# Substitutions in an antibody Fv directed at the toxin RelE

The target was the addiction module toxin RelE from Planctomycetota.

Target sequence: MAYRVEIDRQALKVMAGLPNKIQRQIAERIDSLADDPFPPDAEQIKGQVDIRRIRSGDYRIAYTIRKNILCVLVLRIGDRKDFYRYFDR

Starting Fv, numbered sequentially along each chain: VH: EVQLQQSGAELVRPGASVKLSCTASGFTITKYSMHWVKQRPEQGLEWIGRIYLFSGDTEYDPSFQGKATITADTSSNTAYLELSSLTSEDTAVYYCTRDKYSFGMGFQYWGQGTSVTVSS VL: DIQMTQSPASLSASVGETVTITCRASGNIYNFLAWYQQKQGKSPQLLVYNAKNLQDGVPSRFSGSGSGTQYSLKINSLQPEDFGSYYCQHADLYEPYTFGGGTKLEVK

Structure prediction before any mutation:
Amino acid sequence: MAYRVEIDRQALKVMAGLPNKIQRQIAERIDSLADDPFPPDAEQIKGQVDIRRIRSGDYRIAYTIRKNILCVLVLRIGDRKDFYRYFDR
Amino acid sequence: EVQLQQSGAELVRPGASVKLSCTASGFTITKYSMHWVKQRPEQGLEWIGRIYLFSGDTEYDPSFQGKATITADTSSNTAYLELSSLTSEDTAVYYCTRDKYSFGMGFQYWGQGTSVTVSS
Amino acid sequence: DIQMTQSPASLSASVGETVTITCRASGNIYNFLAWYQQKQGKSPQLLVYNAKNLQDGVPSRFSGSGSGTQYSLKINSLQPEDFGSYYCQHADLYEPYTFGGGTKLEVK
Repeated sequence: MAYRVEIDRQALKVMAGLPNKIQRQIAERIDSLADDPFPPDAEQIKGQVDIRRIRSGDYRIAYTIRKNILCVLVLRIGDRKDFYRYFDR
Repeated sequence: EVQLQQSGAELVRPGASVKLSCTASGFTITKYSMHWVKQRPEQGLEWIGRIYLFSGDTEYDPSFQGKATITADTSSNTAYLELSSLTSEDTAVYYCTRDKYSFGMGFQYWGQGTSVTVSS
Repeated sequence: DIQMTQSPASLSASVGETVTITCRASGNIYNFLAWYQQKQGKSPQLLVYNAKNLQDGVPSRFSGSGSGTQYSLKINSLQPEDFGSYYCQHADLYEPYTFGGGTKLEVK
């Protein structure tokens, strides 16, 4: 069962500005969510219902899953040190 | 292997309509946006529009509004381009194409093109 | 809508030369830019995506650069198979896609 993957525009802009190798690694991780939105490293973000994150090196990718429409929405991409600030406020 | 197989060449009269097809294999078109591109003889590439298959929403370049209609049939894994009120300016090769990823990043996969010739 | 101005429209060069093709956007496109090669009678082929990422299988003599409104494709040490047409493209998923006018690269 394949999911449609959508990306928030600001997250897409962050990815587009990253160094080539890192961008490719992140893009492949996100693309794989279409086939399996529950990879082994997916964890719920503390204090955030229905938001999960996966890793790509030092980067984190936050997403939500809308199973009823088979859609994964990538909400944020960021370096681990800055990533959780988005969810503090 | 990802492939986009387009329908055969069309010879049509001015004022008629034509419907071109693009059948995907190696992936499910509901996972991706499908795009159409026009190239007139000895000319550059023009993006016509796309269809977002999970919602059925379409988007067109303003110059193709009212000229082009993009549809899809998910059961046959096929996207379509209909061109209406044909004129000599519609004589071109039409490509279907797919982004590298479901979220874009450039057209990695292209059909072979369908030649449409509008002649009286 | 973003307009893409590609230059030069045509370019003559010899095997072994280094050439640069440029593309200017009418507004900031945030590296959402692709480069394509099209040989006569063939479908276009993706060379570079997101301004700087080389598509798999594309020789390393090709490179993309730029940011904001100004982008370039550089071809080091031209080979006989590099002659053909080149197109830049604004490829922002949230905007209409637009192509540059193209550059025809011909053997001198």

All structures and effects described here were computed by a predictive model and may not reflect real binding.

## Heavy-chain Ser102Arg

The Ser102Arg mutant was predicted to bind less tightly than the starting design. In CDR-H3, serine had only grazed target Val5 and Asp31. Arginine formed salt bridges with target Asp31 and Asp35, hydrogen-bonded to Asp31 and packed against Ala34. These attractive contacts did not explain the decline.

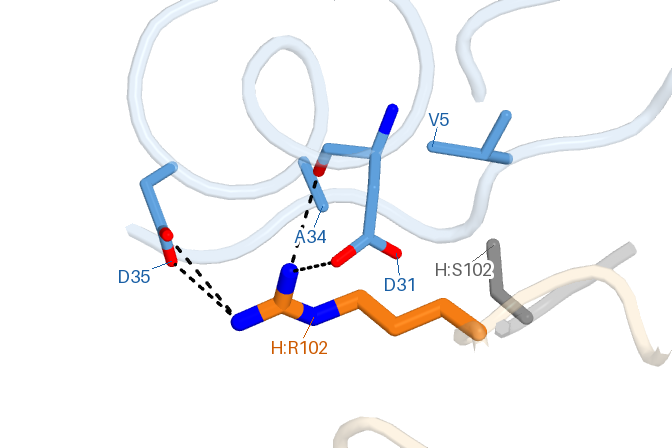
Heavy-chain Ser102Arg, with the old side chain in gray, the new one in orange and target Val5, Asp31, Ala34 and Asp35 in blue. Here and below, any dashes link polar atoms that lie close in one sampled model; some don't hold up in repeat predictions, and the text doesn't count them.

## Heavy-chain Lys31Tyr with light-chain Leu93Ile and Tyr94Val

In simulations, this mutant was predicted to bind far less favorably than the starting design. In CDR-H1, Tyr31 replaced lysine's salt bridge to target Asp35 with a hydrogen bond. In CDR-L3, Ile93 brushed target Leu12 as leucine had. Val94 still touched target Arg9 but lost tyrosine's packing on Leu12 and its hydrogen bond to the Ile7 backbone. Heavy-chain Tyr101 also let go of target Glu28. Any of these losses could have contributed.

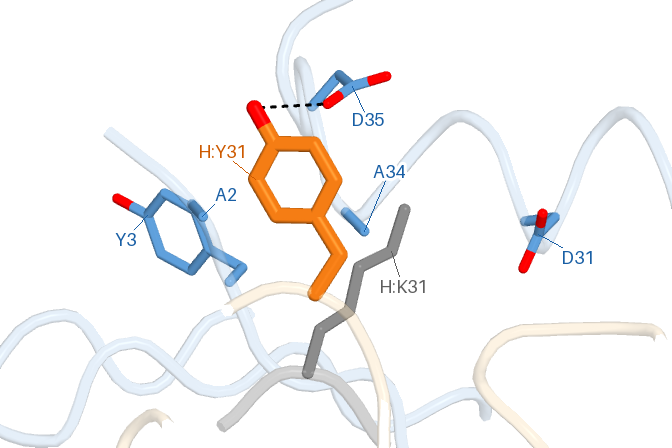
Heavy-chain Lys31Tyr near target Ala2, Tyr3, Asp31, Ala34 and Asp35.

## Heavy-chain Ser33Asn with light-chain Tyr30Ser and Leu93Ile

Following these substitutions, the target was expected to be bound better than by the starting design. In CDR-H1, Ser33 had made no steady contact, whereas the longer asparagine hydrogen-bonded to Arg4 on a target strand. In CDR-L1, Ser30 gave up tyrosine's packing on target Lys13, and Ile93 again barely reached Leu12. Heavy-chain Phe54 gained packing on target Ile69 and Cys71. The new bond was a plausible contributor, though its effect was not isolated. All three substitutions were carried forward.

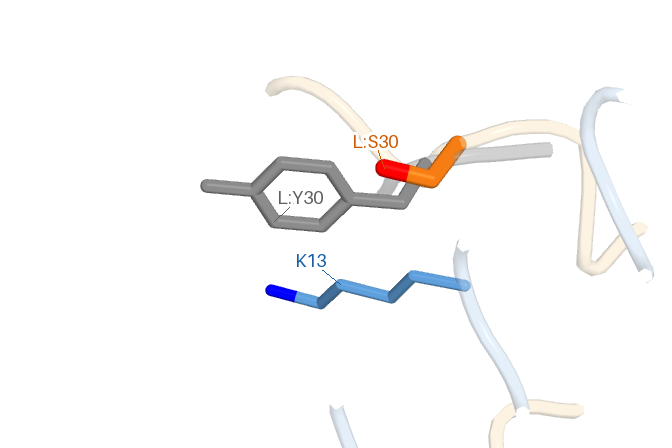
Light-chain Tyr30Ser beside target Lys13.

## Heavy-chain Ser102Arg with light-chain Ser30Trp and Leu54Ile

This combination was likely to be highly detrimental to binding relative to the best design so far. In that design, Ser102 hydrogen-bonded to the backbone of target Val5, and arginine traded this bond for a salt bridge with Asp31. Trp30 restored packing on target Lys13, while light-chain position 54, in CDR-L2, made no steady contact with either side chain. The hydrogen bonds from heavy-chain Tyr101 to target Glu28 and from light-chain Asn50 to the target Ala16 backbone disappeared, suggesting a wider disturbance.

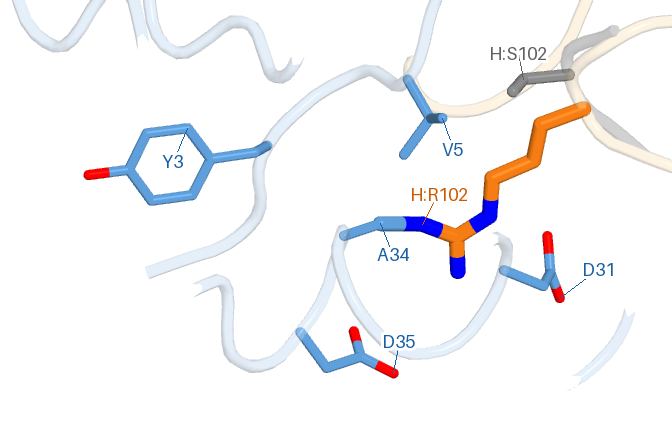
Heavy-chain Ser102Arg near target Tyr3, Val5, Asp31, Ala34 and Asp35.

## Heavy-chain Ser102Phe and Phe103Tyr with light-chain Tyr94Ile

According to the model, binding fell far below that of the best design so far. No reliable pose emerged, so only the former contacts could be examined. Phe103 had packed against target Ile7, Met15, Ala27 and Ile30, a nonpolar patch where an added hydroxyl might lack a partner. Phenylalanine at 102 and isoleucine at 94 also lacked the hydroxyls of residues that had bonded to the target backbone. The blame could not be apportioned.

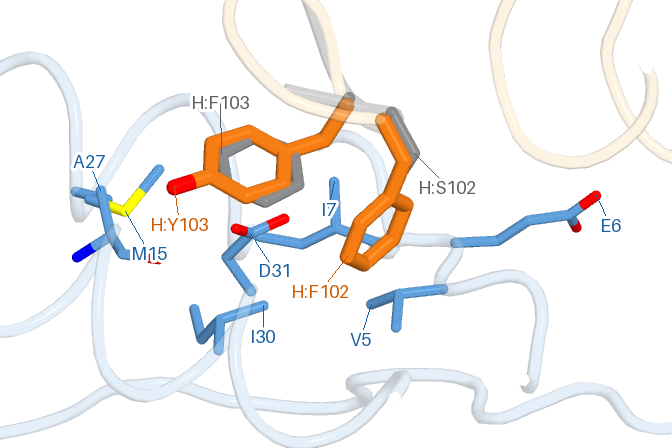
Heavy-chain Ser102Phe and Phe103Tyr, laid onto the earlier design's pose near target Val5, Ile7, Met15, Ala27 and Ile30.

## Heavy-chain Ser102Arg in the Asn33 background

On its own, Ser102Arg was predicted to give looser binding than the best design so far. Salt bridges with target Asp31 and Asp35 came at the expense of the bond to Val5, and the Tyr101 and Asn50 hydrogen bonds were lost as before. Arginine had now fared worse in two backgrounds, perhaps because fixing and dehydrating a long, charged side chain cost more than the salt bridges returned.

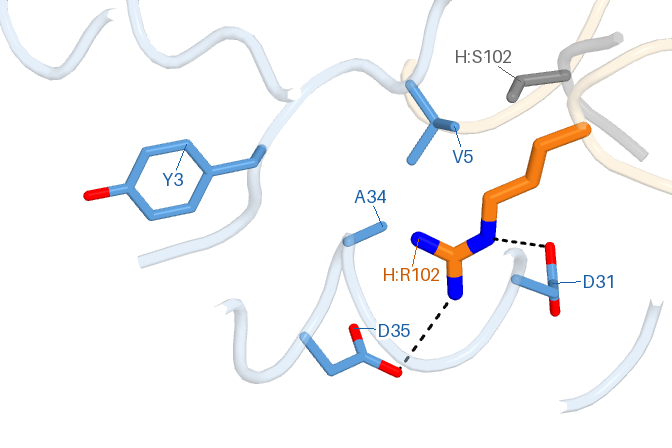
Heavy-chain Ser102Arg with target Val5, Asp31, Ala34 and Asp35.

## Heavy-chain Asn33Tyr

In simulations of the complex, the Asn33Tyr mutant was predicted to bind less favorably than the best design so far. Tyrosine lost the hydrogen bond to target Arg4 and found no steady replacement, while heavy-chain Phe54 lost its packing on target Cys71. The compact amide apparently suited this position better than an aromatic ring.

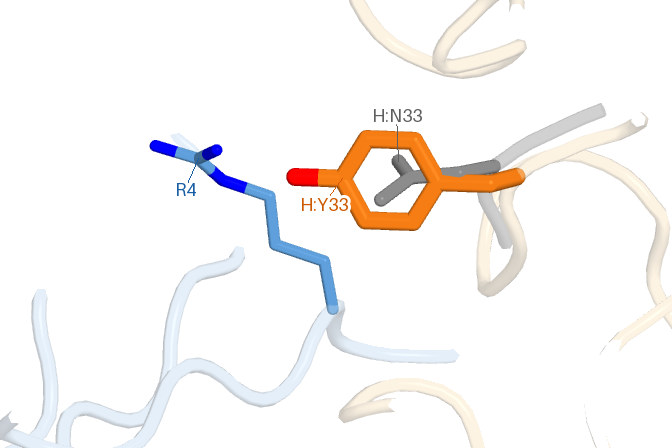
Heavy-chain Asn33Tyr beside target Arg4.

## Heavy-chain Lys31Ile and Ser102Arg

After these substitutions, the target was expected to be bound worse than by the best design so far. Ile31 kept lysine's packing on target Ala2 but could not form its salt bridge with Asp35. Arg102 paired with target Asp31 and Asp35 and lost the Val5 hydrogen bond, while heavy-chain Asn33 released target Arg4. Since arginine alone had produced a decline, the result said little about isoleucine.

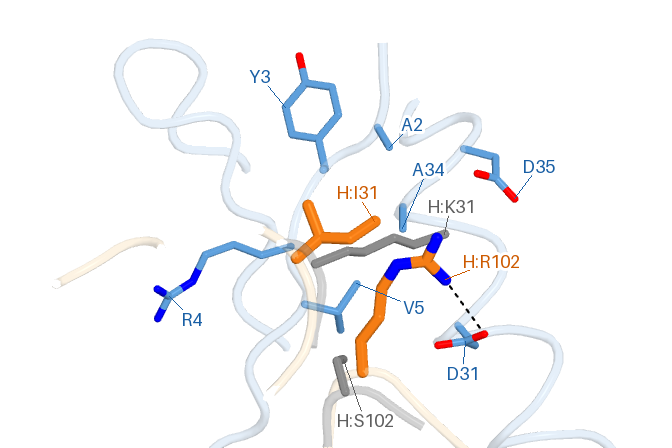
Heavy-chain Lys31Ile and Ser102Arg near target Ala2, Arg4, Val5, Asp31 and Asp35.

## Light-chain Tyr94Gly

Tyr94Gly was likely to hinder binding compared with the best design so far. Tyrosine had packed on target Asp8, Arg9 and Leu12 and hydrogen-bonded to the Ile7 backbone, where a strand leads into a helix. Glycine scarcely reached Arg9. With no other contacts changing, the tyrosine side chain itself appeared to matter.

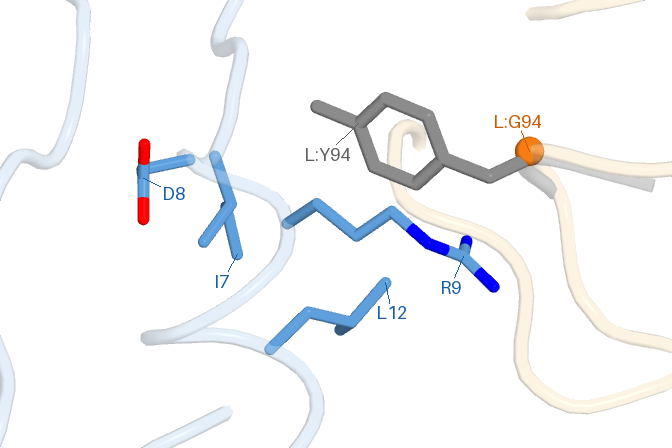
Light-chain Tyr94Gly near target Ile7, Asp8, Arg9 and Leu12.

## Heavy-chain Lys31Ile with light-chain Ser30Trp

In the model, binding rose above that of the best design so far. Ile31 gave up the salt bridge to target Asp35 but packed on Arg4 as well as Ala2. Trp30 lay against target Lys13, whereas serine had only skimmed Ala16. Arginine and lysine have hydrocarbon stems that can support nonpolar packing, which may explain the gain, although neither substitution was tested alone. Both had previously appeared only in mutants carrying Arg102, and both were now kept.

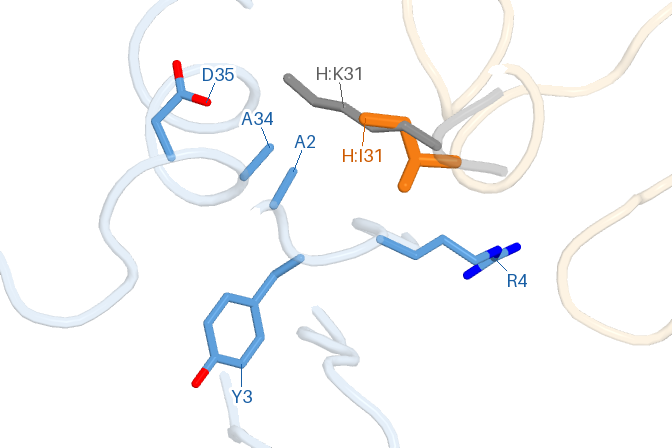
Heavy-chain Lys31Ile near target Ala2, Tyr3, Arg4, Ala34 and Asp35.

## Light-chain Asn53Val

The Asn53Val mutant was predicted to bind more tightly than the best design so far. In CDR-L2, asparagine had packed on target Asn20 and hydrogen-bonded to Gln23 and Arg24. Valine packed against all of these helix residues, and neighboring light-chain Lys52 gained a hydrogen bond to the target Leu18 backbone and packing on Asn20. A close fit seemed to be worth more here than hydrogen bonds that water could also supply. Val53 was retained.

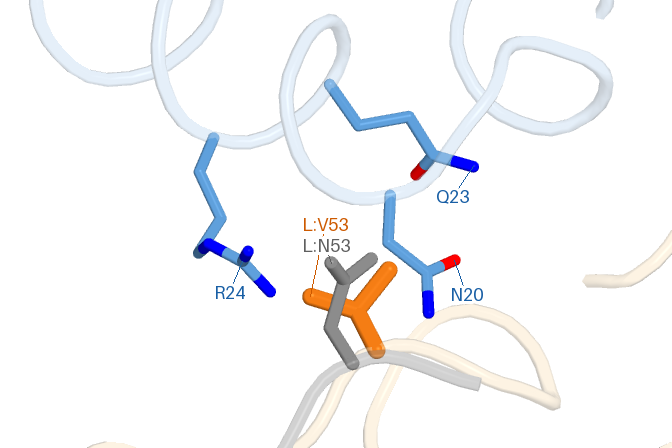
Light-chain Asn53Val against target Asn20, Gln23 and Arg24.

## Heavy-chain Ser102Thr with light-chain Asp92Ala

Simulations predicted that this mutant would bind much less favorably than the best design so far. Thr102 lost the bond to target Val5 and instead bonded through its own backbone to Asp31. In CDR-L3, Ala92 abolished the salt bridge with target Arg9, and light-chain Asn31 and Asn50 stopped packing on target Ala16. Either substitution, or both, could have been responsible.

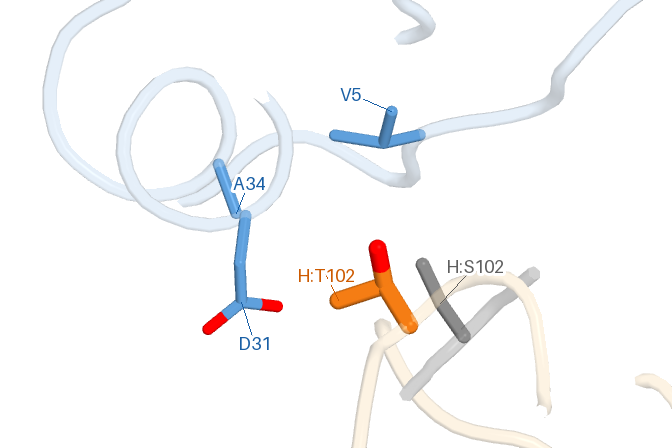
Heavy-chain Ser102Thr near target Val5, Asp31 and Ala34.

## Heavy-chain Ile31Ala and Phe103Val with light-chain Ile93Phe

With these substitutions, the target was expected to be bound far worse than by the best design so far. Ala31 barely reached target Ala2 and Arg4, and Val103 kept its packing on Ile7 but left Ala27, Ile30 and Asp31. Phe93 made only glancing contacts. Hydrogen bonds to target Val5, Ala16 and Glu28 also vanished. Shrinking two nonpolar side chains probably left the interface underfilled.

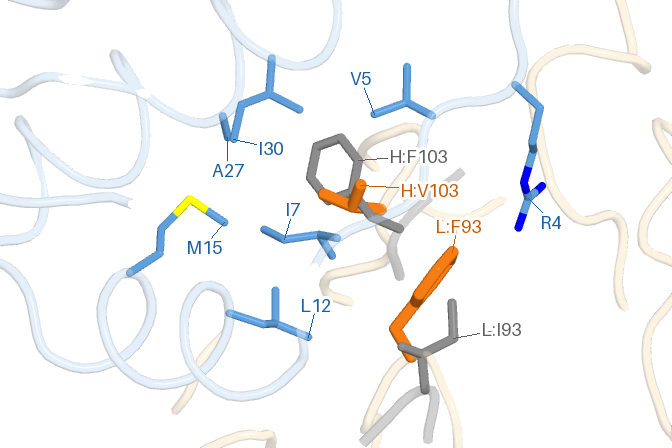
Heavy-chain Phe103Val and light-chain Ile93Phe near target Ile7, Leu12, Ala27 and Ile30.

## Heavy-chain Met105Leu with light-chain Tyr94Trp and Glu95Lys

These substitutions were likely to be very harmful to binding relative to the best design so far. In CDR-H3, Leu105 touched the target as lightly as methionine had. Trp94 packed only on target Arg9 and lost the Ile7 hydrogen bond. Glu95 had formed a salt bridge with Arg9, whereas lysine placed a positive charge beside it. Repulsion and lost packing plausibly acted together.

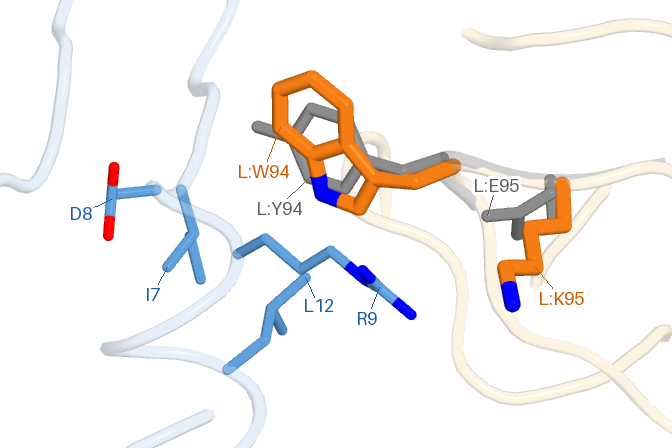
Light-chain Tyr94Trp and Glu95Lys near target Ile7, Asp8, Arg9 and Leu12.

## Heavy-chain Ser102Asp with light-chain Trp30Phe and Asp92Met

Modelled binding dropped steeply from that of the best design so far, and the complex could not be placed with confidence. Judging from the earlier pose, Asp102 would have brought negative charge near target Asp31, Phe30 offered Lys13 a smaller ring, and Met92 could not form a salt bridge with Arg9. These explanations remained tentative.

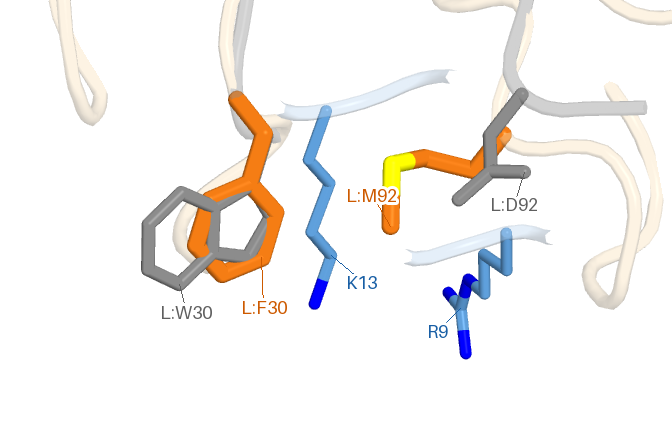
Light-chain Trp30Phe and Asp92Met, laid onto the earlier design's pose near target Arg9 and Lys13.

## Heavy-chain Phe103Gly with light-chain Trp30Met and Asn50Val

This mutant was predicted to bind far less tightly than the best design so far, again without a dependable pose. Gly103 removed the ring that had covered target Ile7, Ala27 and Ile30, and Met30 replaced the ring on Lys13. In CDR-L2, Val50 could not reproduce asparagine's hydrogen bond to target Gln23. The individual costs were unresolved.

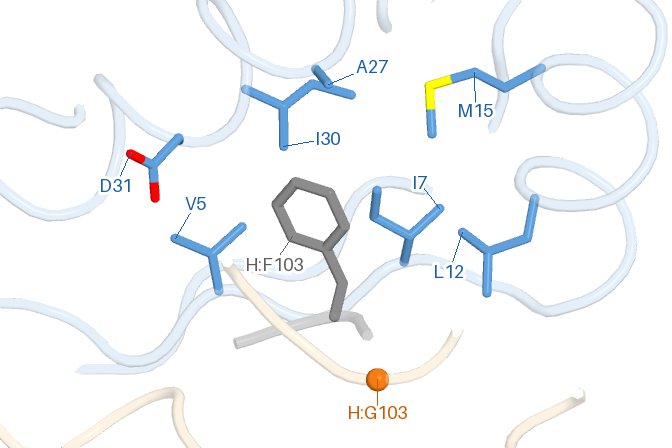
Heavy-chain Phe103Gly, laid onto the earlier design's pose near target Ile7, Met15, Ala27, Ile30 and Asp31.

## What the predictions favored against RelE

The best design overall was the Asn53Val mutant, which had a confidently modelled interface and was predicted to bind far better than the starting Fv. It carried heavy-chain Lys31Ile and Ser33Asn and light-chain Tyr30Trp, Asn53Val and Leu93Ile.

Final sequence: VH: EVQLQQSGAELVRPGASVKLSCTASGFTITIYNMHWVKQRPEQGLEWIGRIYLFSGDTEYDPSFQGKATITADTSSNTAYLELSSLTSEDTAVYYCTRDKYSFGMGFQYWGQGTSVTVSS VL: DIQMTQSPASLSASVGETVTITCRASGNIWNFLAWYQQKQGKSPQLLVYNAKVLQDGVPSRFSGSGSGTQYSLKINSLQPEDFGSYYCQHADIYEPYTFGGGTKLEVK

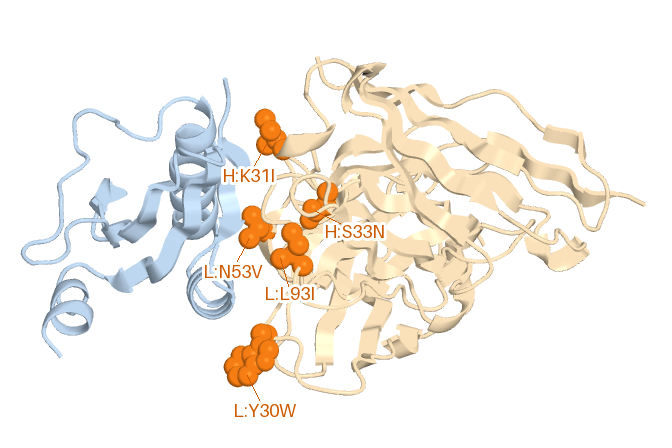
The final complex, with the target in pale blue, the binder in pale orange and side chains that differ from the start as orange spheres.

In the heavy chain, the predictions favored Phe103 on the nonpolar patch around target Ile7, Ala27 and Ile30, flanked by Tyr101 bonding to Glu28 and a small Ser102 bonding to the Val5 backbone. Ile31 and Phe54 supplied nonpolar packing around target Arg4. Asparagine was preferred to tyrosine at position 33, although its bond to Arg4 was not evident in the final complex.

In the light chain, they favored Tyr94 for both packing and backbone hydrogen bonding, and the acidic Asp92 and Glu95 around target Arg9. Trp30 and Phe32 provided aromatic surfaces against target Lys13, Asn31 and Asn50 supplied hydrogen bonds to Ala16 and Gln23, and a compact, nonpolar Val53 fitted against Asn20, Gln23 and Arg24.

The clearest things to avoid were arginine at heavy-chain 102, despite its salt bridges, and removal of the light-chain Tyr94 side chain. Shrinking heavy-chain Phe103 or removing the acids beside target Arg9 also appeared unfavorable, though those changes were only tested in combination with others.